# Shaping a nanobody against a Mesorhizobium DUF6894 protein

The target is a DUF6894 domain-containing protein from Mesorhizobium, possibly just one domain of it.

Target sequence: MARFFFDLTDNGTSFPDTEGTDLPSLEAAEDEAARALLEIARDNMPDGAYRQVVLHVHDGTSAPVFVVKVTFELMRNGSLPARSV

Starting nanobody (VHH): EVQLLESGGGEVQPGGSLRLSCAASGFTFSRSGMSWYRQAPGKQREWVSYISNDGSTYYAESVKGRFTISRDNAKNTLYLQMSSLRAEDTAVYYCAKGYGTRALRQLQRVADVWGQGTLVTVKP

In silico complex, binder last:
């Protein structure tokens, strides 16, 4: 068991996780983060032409472990962006 | 500024019903997911229900079948219809702008703005 913290960012607005969650492995943390983001996306997207929700996952020391994100982007006029950075 | 104002709390007998309201202002209500939370005396605040911007609804197991969350986007108002009330439903009920997920339970407590709360007392 390890304790992971899942800081949420929604279009740049940050919500730090002050509680954390005890999970049996890194793979379990990745799965929980992905499930949470998919629930959030289904319930909160689309919202305009662009919305991005990110979970920044760390071990309580602010050391990053991984990041998962979901992005909705509606692109008009038939052009695709060249790429994101 | 974002403001959330709950109303509709009061005393009720077991098996009774109450309807809570939350008047929202200062943000685009129709685009935001909204939640109800409650806090019983001596306990941590717990998630009760979530409604997405498109009207999809989710409930904690303890209230499924008894509580109904709804929204009126024209009036910027969130509702909680409570039925079959029990003593364990006694709590201060809060409206919040947040994310009600089941995957990471602490996200149920992620809120930028909270209302002041309205007290519901179910008498034994």
């Amino acid at each position: 068991m390890a304790r992971f913290f899942f800081d949420l960012t929604d279009n740049g607005t940050s919500f730090p996780d002050t509680e954390g969650t005890d999970l049996p492995s890194l793979e379990a943390a990745e799965d929980e983060a992905a499930r949470a983001l998919l629930e959030i996306a289904r319930d909160n997207m689309p919202d305009g032409a662009y919305r991005q929700v990110v979970l920044h996952v760390h071990d309580g020391t602010s050391a990053p472990v991984f990041v998962v994100k979901v992005t909705f982007e509606l692109m008009r006029n038939g052009s695709l962006p060249a790429r994101s950075v | 500024e974002v403001q959330l104002l709950e109303s509709g709390g009061g005393e009720v007998q077991p098996g009774g019903s109450l309807r809570l309201s939350c008047a929202a202002s200062g943000f685009t209500f129709s685009r935001s997911g909204m939640s109800w939370y409650r806090q019983a005396p001596g306990k941590q605040r717990e998630w009760v229900s979530y409604i997405s911007n498109d009207g999809s609804t989710y409930y904690a197991e303890s209230v499924k079948g008894r509580f109904t969350i709804s929204r009126d986007n024209a009036k910027n108002t969130l509702y909680l219809q409570m039925s079959s009330l029990r003593a364990e439903d006694t709590a201060v009920y809060y409206c919040a702008k947040g994310y009600g997920t089941r995957a990471l339970r602490q996200l149920q407590r992620v809120a930028d703005v909270w209302g002041q709360g309205t007290l519901v007392t179910v008498k034994p």

The target's site has a helical side, including Ala36, Glu39, Ile40 and Asp43, and a strand side, including Phe6, Leu8, Asp10 and Phe15. An adjoining loop carries the acidic Asp17 and Glu19. The binder initially covers most of this surface with CDR3, while CDR2 meets the target's Asp43. Numbering is sequential along each chain and follows no antibody scheme.

Every structure and every change in binding described here is a computational prediction, untested by measurement. Each design is made from the best one so far, called the parent, and compared with it.

## CDR3 across the acidic loop, strands and helix

The first design has asparagine in place of Gly33, glycine in place of Asn53, asparagine in place of Tyr99 and isoleucine in place of Gln106. In the parent, Gly33 grazes target Asn44, and Asn53 shares a backbone hydrogen bond with target Asp43. Tyr99 rests on the target's Leu8 and Ile40 and hydrogen-bonds to its Asp10, while Gln106 hydrogen-bonds to target Asp17 and Thr21.

With these substitutions, the binder is predicted to hold the target far less firmly. No reliable pose emerges. Losing an aromatic ring and polar contacts together could explain this, but the blame cannot be divided.

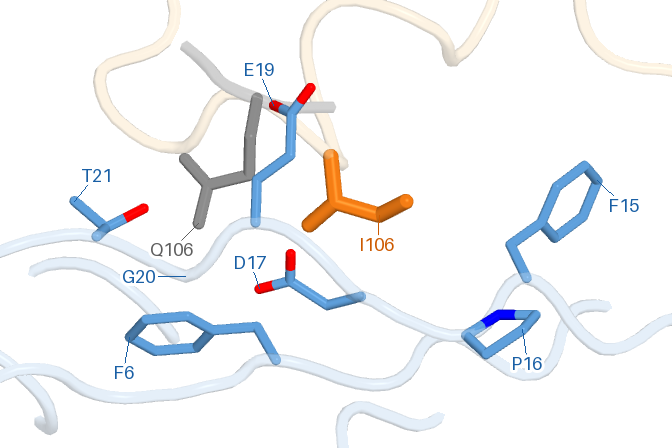
Isoleucine in place of binder Gln106 near target Asp17, Glu19 and Thr21, with the old side chain gray, the new one orange and target residues blue. Here and below, any dashes link polar atoms that lie close in one sampled model; the text goes by what most predictions agree on, which may be fewer bonds.

The next design has only glycine in place of Gln106, whose side chain lies against target Asp17 and Glu19 as well as making hydrogen bonds. Predicted binding deteriorates relative to the parent, and the binder's placement is uncertain. Glycine offers the acidic loop no side chain and may also make CDR3 too flexible.

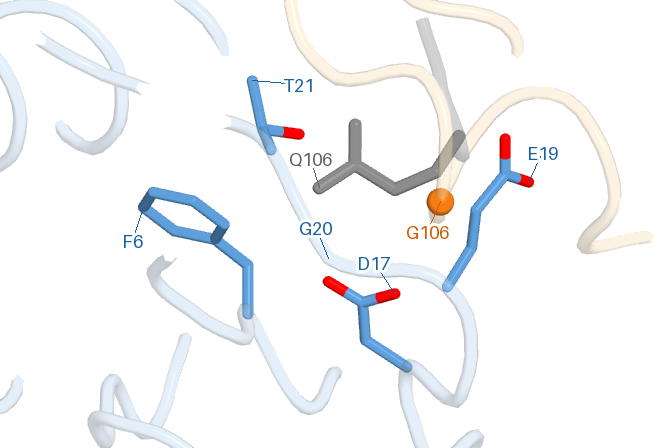
Glycine in place of binder Gln106, beside target Asp17, Glu19 and Thr21.

Glycine in place of Gln106 now comes with alanine in place of Gly33, aspartate in place of Tyr58 and proline in place of Val110. Tyr58 has no steady partner, whereas Val110 leans on target Phe15. The prediction is that this combination reduces binding. There is no dependable pose to inspect, and since Gly106 is unfavorable alone, we learn little about its companions.

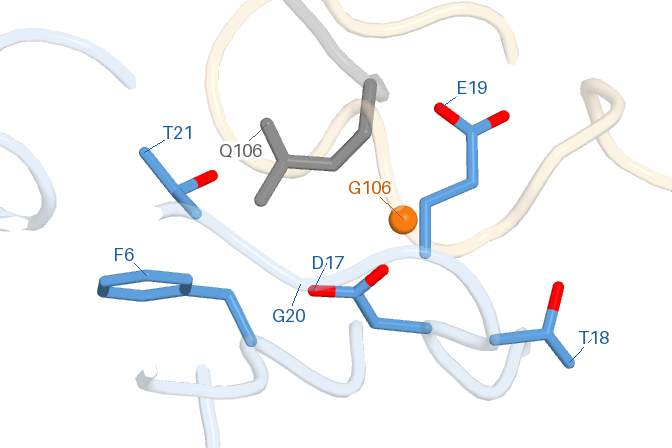
Glycine in place of binder Gln106, overlaid on the parent's pose near target Asp17, Glu19 and Thr21.

Another design puts phenylalanine in place of both Arg31 and Tyr99, lysine in place of Ala103 and arginine in place of Leu104. Arg31 only brushes target Asp47, and Tyr99 hydrogen-bonds to target Asp10. Ala103 sits against the target's Arg35 and Ala36, and Leu104 against its Phe6, Glu32 and Ala36.

This binder is expected to rank far below the parent, and it cannot be placed with confidence. Phenylalanine lacks tyrosine's hydrogen-bonding hydroxyl, and long charged side chains may fit poorly around target Ala36, but neither effect is isolated.

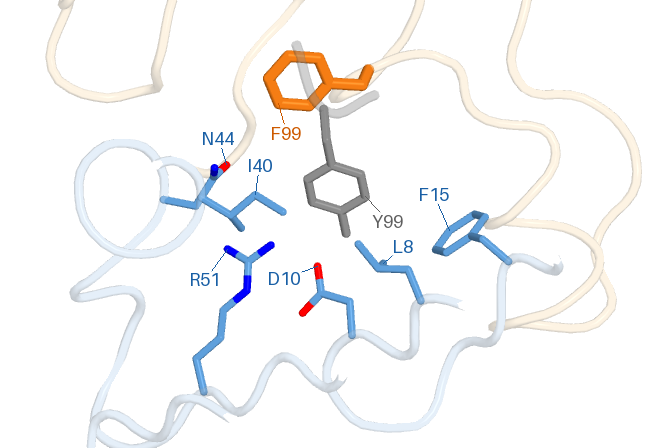
Phenylalanine in place of binder Tyr99, overlaid on the parent's pose near target Leu8, Asp10 and Ile40.

Next come arginine in place of Ser56, phenylalanine in place of Tyr58, alanine in place of Tyr99 and isoleucine in place of Leu104. Ser56 and Tyr58 make no lasting target contact, while Tyr99 and Leu104 each bridge strand and helix.

So changed, the binder holds the target much less firmly in the prediction, with no trustworthy pose. Alanine probably leaves a gap where the ring lay, and isoleucine, branching nearer the backbone, may not fill leucine's space. The other substitutions could also contribute.

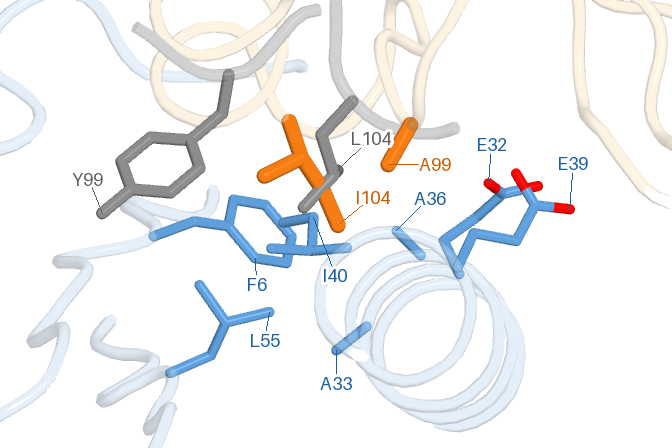
Isoleucine in place of binder Leu104 and alanine in place of Tyr99, with target Phe6, Ala36 and Ile40.

## CDR2 and the contacts along the helix

Consider phenylalanine in place of Tyr50, a CDR2 residue that rests against target Asp43. Predicted binding improves, and this design becomes the parent.

Phe50 itself has no steady target contact. Elsewhere, binder Arg105 gains a salt bridge to target Glu19, and Gln106 reaches the target's Phe6 and the backbone of its Phe15. Binder Arg102 loses its backbone hydrogen bond to target Glu39, and Ala103 leaves target Arg35. Removing the hydroxyl may let the binder settle differently, though the contacts offer no clear explanation.

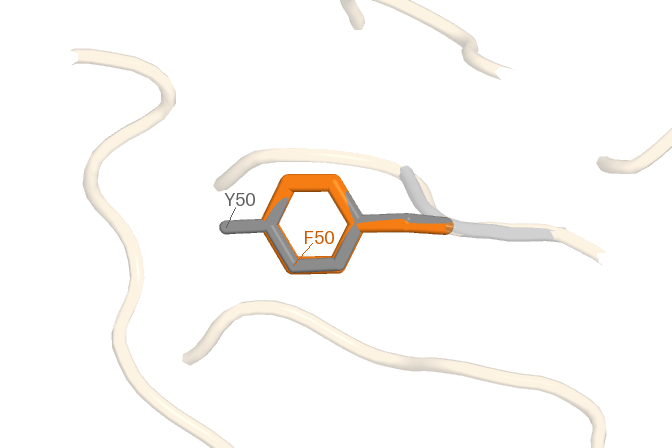
Phenylalanine in place of binder Tyr50, with the old binder overlaid on the new pose and no target residue close enough to draw.

With Phe50 carried forward, a design puts glutamine in place of Ser32, lysine in place of Tyr99, glutamate in place of Ala103 and tyrosine in place of Leu104. Ser32 skims target Asn44, and Tyr99 still meets target Leu8, Asp10 and Ile40. Ala103 and Leu104 share target Ala36, with Leu104 also touching target Phe6.

The calculation calls this a large reduction in binding and yields no convincing pose. Plausibly, the new charges are costly to bury against nonpolar surface, and glutamate is repelled by the largely acidic helix. No single substitution can be held responsible.

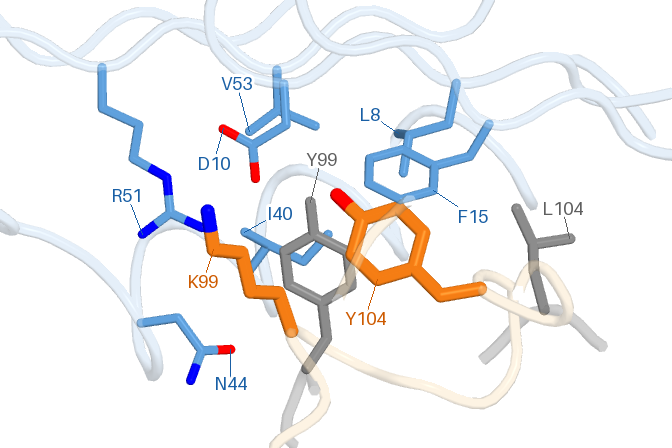
Tyrosine in place of binder Leu104 and lysine in place of Tyr99, overlaid on the parent's pose with target Leu8, Asp10 and Ile40.

## CDR3 from the helix to the target's Phe15

Now take valine in place of Thr101, threonine in place of Gln106, isoleucine in place of Val110 and threonine in place of Asp112. In the parent, Thr101 hydrogen-bonds to target Glu39 and touches target Ile40. Gln106 contacts the target's Phe6 and Asp17 and the backbone of its Phe15 and Pro16. Val110 lies on target Leu8 and Phe15, and Asp112 has no steady partner.

The resulting binder is predicted to rank above the parent and replaces it, so all four substitutions are carried forward with Phe50. Val101 rests on target Ile40, Thr106 hydrogen-bonds to target Asp17, Ile110 covers target Leu8 and Phe15, and Thr112 joins it on Phe15. The binder's backbone at Arg102 and Ala103 gains hydrogen bonds to target Glu39, although Arg105 loses its salt bridge and Leu107 leaves target Leu8. Better nonpolar packing and less negative charge near an acidic target may both help, but this design cannot apportion the credit.

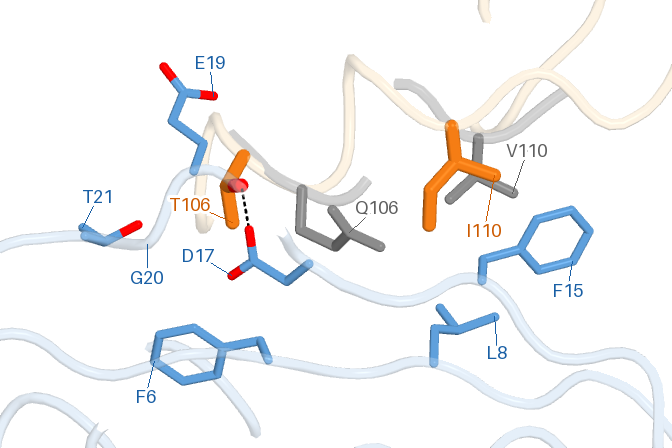
Threonine in place of binder Gln106 and isoleucine in place of Val110, with target Leu8, Phe15 and Asp17.

The following design has tyrosine in place of Arg109, which forms a salt bridge with target Glu19. Computed binding deteriorates sharply against the parent. Tyr109 finds no stable contact, and binder Leu104 parts from target Ala36. Binder Arg31 shifts from the target's Asp43 to its Met45 and Pro46. The likeliest cost is the lost charge pair, which a neutral ring cannot supply.

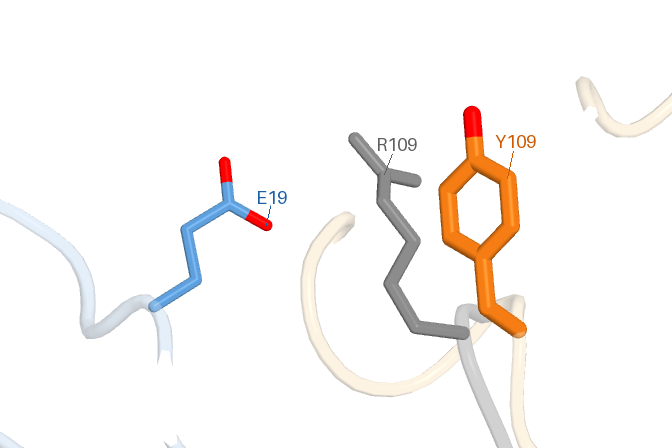
Tyrosine in place of binder Arg109, with target Glu19.

A broader change puts leucine in place of Val101, glycine in place of both Ala103 and Arg109, and proline in place of Ile110. Val101 and Ala103 lie along the target's helix, Arg109 pairs with its Glu19, and Ile110 covers its Leu8 and Phe15.

The predicted effect is greatly reduced binding, with the pose left unresolved. Glycine cannot keep the salt bridge, and both glycine and proline alter backbone preferences, so CDR3 may lose its shape along with its contacts.

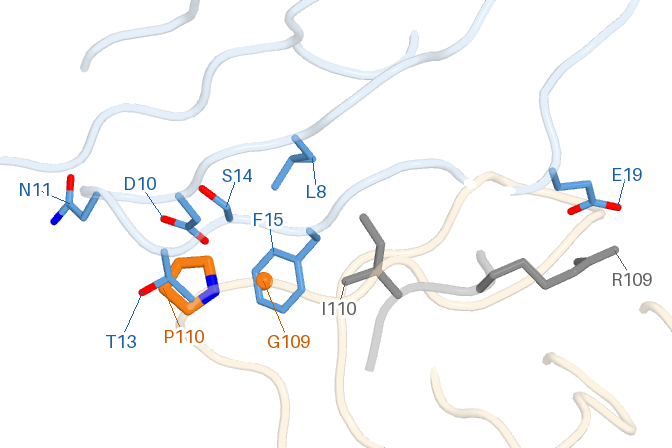
Proline in place of binder Ile110 and glycine in place of Arg109, overlaid on the parent's pose near target Leu8, Phe15 and Glu19.

## Around the target's Asp17 and the facing helix

Here the only substitution is asparagine in place of Thr106, which touches and hydrogen-bonds to target Asp17. With it, the binder is expected to rank far below the parent.

Asn106 still touches target Asp17 but hydrogen-bonds to the backbone of target Phe6 instead. Binder Ala103 and Leu104 lose their packing against target Arg35 and Ala36, respectively. The short amide may draw CDR3 toward a different partner and unsettle it on the helix, suggesting that polarity alone is insufficient here.

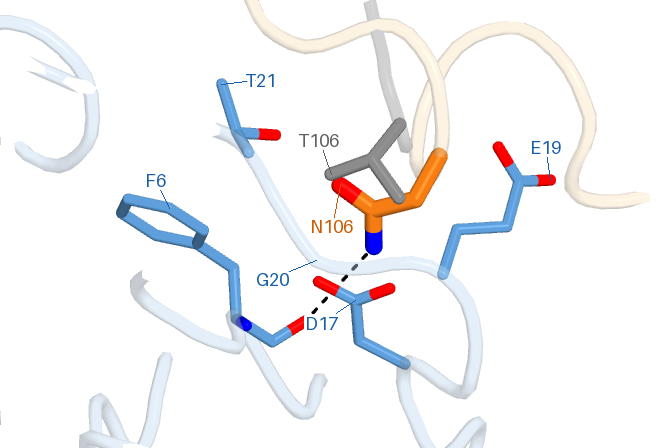
Asparagine in place of binder Thr106, with target Phe6, Asp17 and Thr21.

Another design combines leucine in place of Val101, arginine in place of Ala103, serine in place of Thr106 and proline in place of Ile110. The old residues' target partners include Ile40, Ala36, Asp17 and Leu8, respectively. The modelled binder holds the target far less firmly.

Some new contacts look attractive: Leu101 keeps target Ile40, Arg103 forms salt bridges with target Glu32 and Glu39, and Ser106 hydrogen-bonds to target Asp17 and Thr21. However, Arg103 also approaches the target's positive Arg35, Pro110 loses target Leu8 and scarcely reaches Phe15, and Arg102 loses its backbone bond to target Glu39. These costs may outweigh the gains, a reminder that added polar contacts do not guarantee a better design.

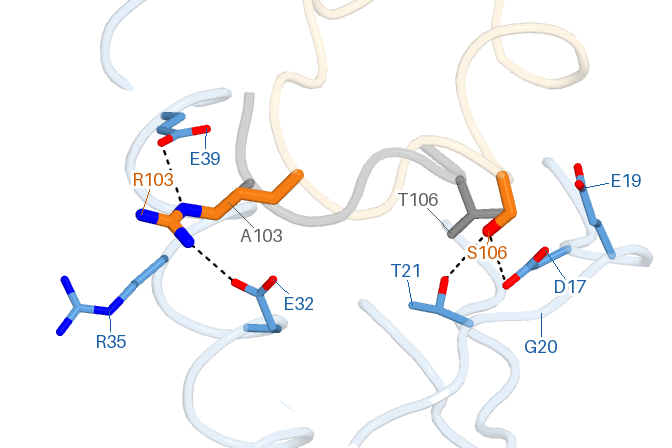
Arginine in place of binder Ala103 and serine in place of Thr106, with target Asp17, Thr21, Glu32, Arg35 and Glu39.

## The strand surface and its neighboring loop

Next is phenylalanine in place of Ala111, which makes only glancing contact with target Phe15. Predicted binding falls far below the parent's. The new ring hardly reaches Phe15 either. At target Asp43, binder Phe50 and Ser52 gain contact while Arg31 and Asn53 lose it. The added bulk may disturb the binder's own loops, but the contacts do not explain so large a loss.

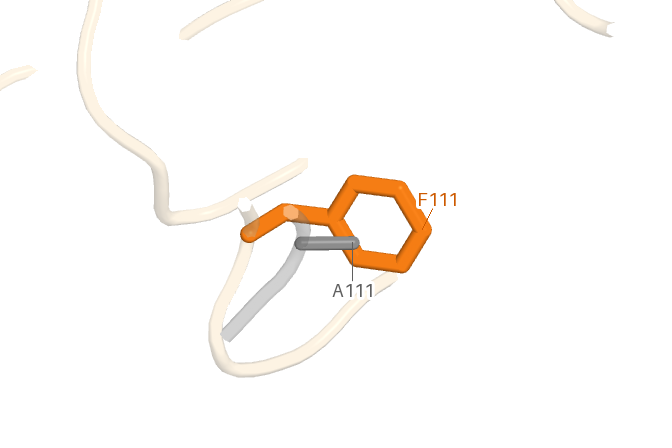
Phenylalanine in place of binder Ala111, with no target residue near enough to be drawn.

One position earlier, a design puts threonine in place of Ile110, which spans target Leu8 and Phe15. The prediction is a large reduction in binding. Thr110 keeps Phe15 but loses Leu8, while binder Val101 gains contact with target Glu39. A smaller side chain bearing a hydroxyl is probably a poor match for this hydrophobic patch.

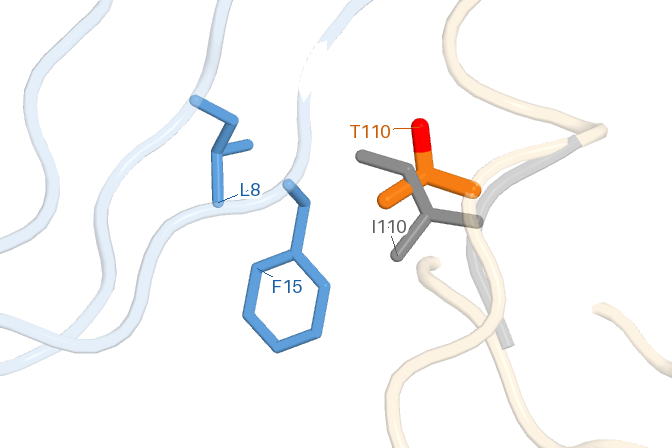
Threonine in place of binder Ile110, with target Leu8 and Phe15.

Now consider valine in place of Ile110, facing the same target residues. This binder is predicted to rank below the parent, though by less than the threonine design. Val110 likewise retains only target Phe15. Because valine and threonine are similar in shape, the comparison suggests that shorter reach carries one cost and polarity adds another. This reversion also supports a share for Ile110 in the earlier combined gain.

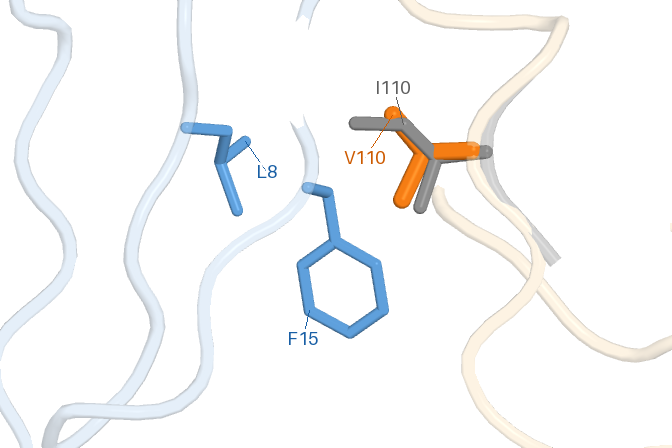
Valine in place of binder Ile110, with target Leu8 and Phe15.

At the acidic loop, a design restores glutamine in place of Thr106, the hydrogen-bonding partner of target Asp17. The binder is expected to rank alongside the parent, which is retained.

Gln106 lies against Asp17 without that hydrogen bond. Binder Arg31 and Gly100 pick up contacts with target Arg42, the former bringing like charges close, while contacts with target Asp43 and Arg35 lapse. Threonine's hydrogen bond therefore seems dispensable, and Thr106 probably contributes little to the earlier gain.

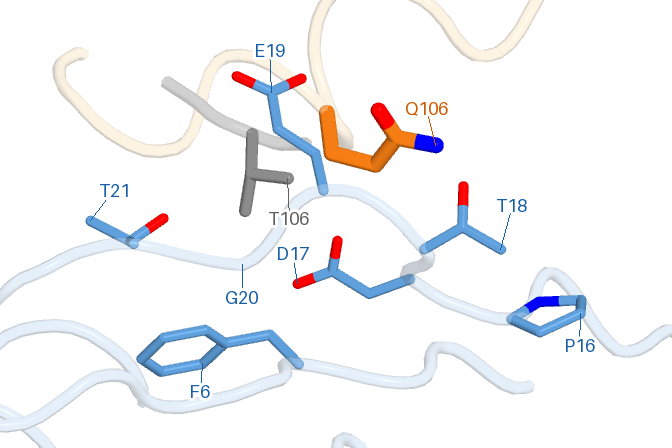
Glutamine in place of binder Thr106, with target Phe6, Asp17 and Glu19.

## The interface as a whole

The best design carries Phe50, Val101, Thr106, Ile110 and Thr112. It is predicted to bind far better than the starting nanobody, and its interface is modelled with confidence.

Final sequence: EVQLLESGGGEVQPGGSLRLSCAASGFTFSRSGMSWYRQAPGKQREWVSFISNDGSTYYAESVKGRFTISRDNAKNTLYLQMSSLRAEDTAVYYCAKGYGVRALRTLQRIATVWGQGTLVTVKP

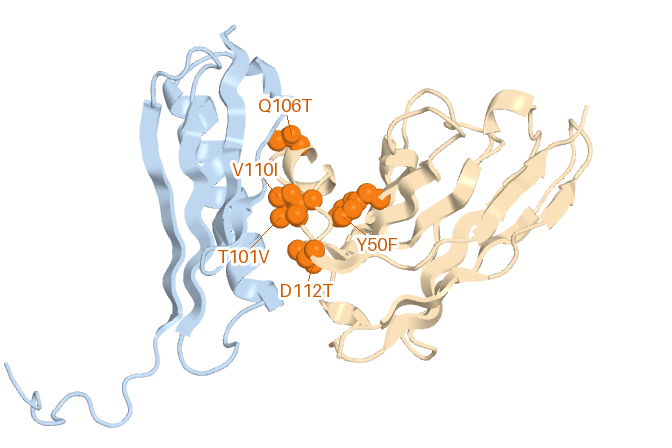
The final complex, with the target pale blue, the binder pale orange and side chains that differ from the start as orange spheres.

The predictions favor a CDR3 that lays nonpolar side chains across the target's strands and helix and offers polar partners to the surrounding acids. Single substitutions give the clearest advice for the binder: isoleucine at 110 for target Leu8 and Phe15, arginine at 109 for target Glu19, and threonine or glutamine at 106 beside target Asp17. They also favor a small alanine over phenylalanine at 111, and phenylalanine over tyrosine at 50.

Combined substitutions suggest, less certainly, keeping binder Tyr99 among target Leu8, Asp10 and Ile40, Val101 on target Ile40, Ala103 and Leu104 against target Ala36, and Thr112 on target Phe15. The predictions disfavor a smaller or polar residue at 110, glycine or asparagine at 106, and loss of the positive charge at 109. They also count against combinations that put charges at 99, 103 or 104, or that add glycine and proline to CDR3.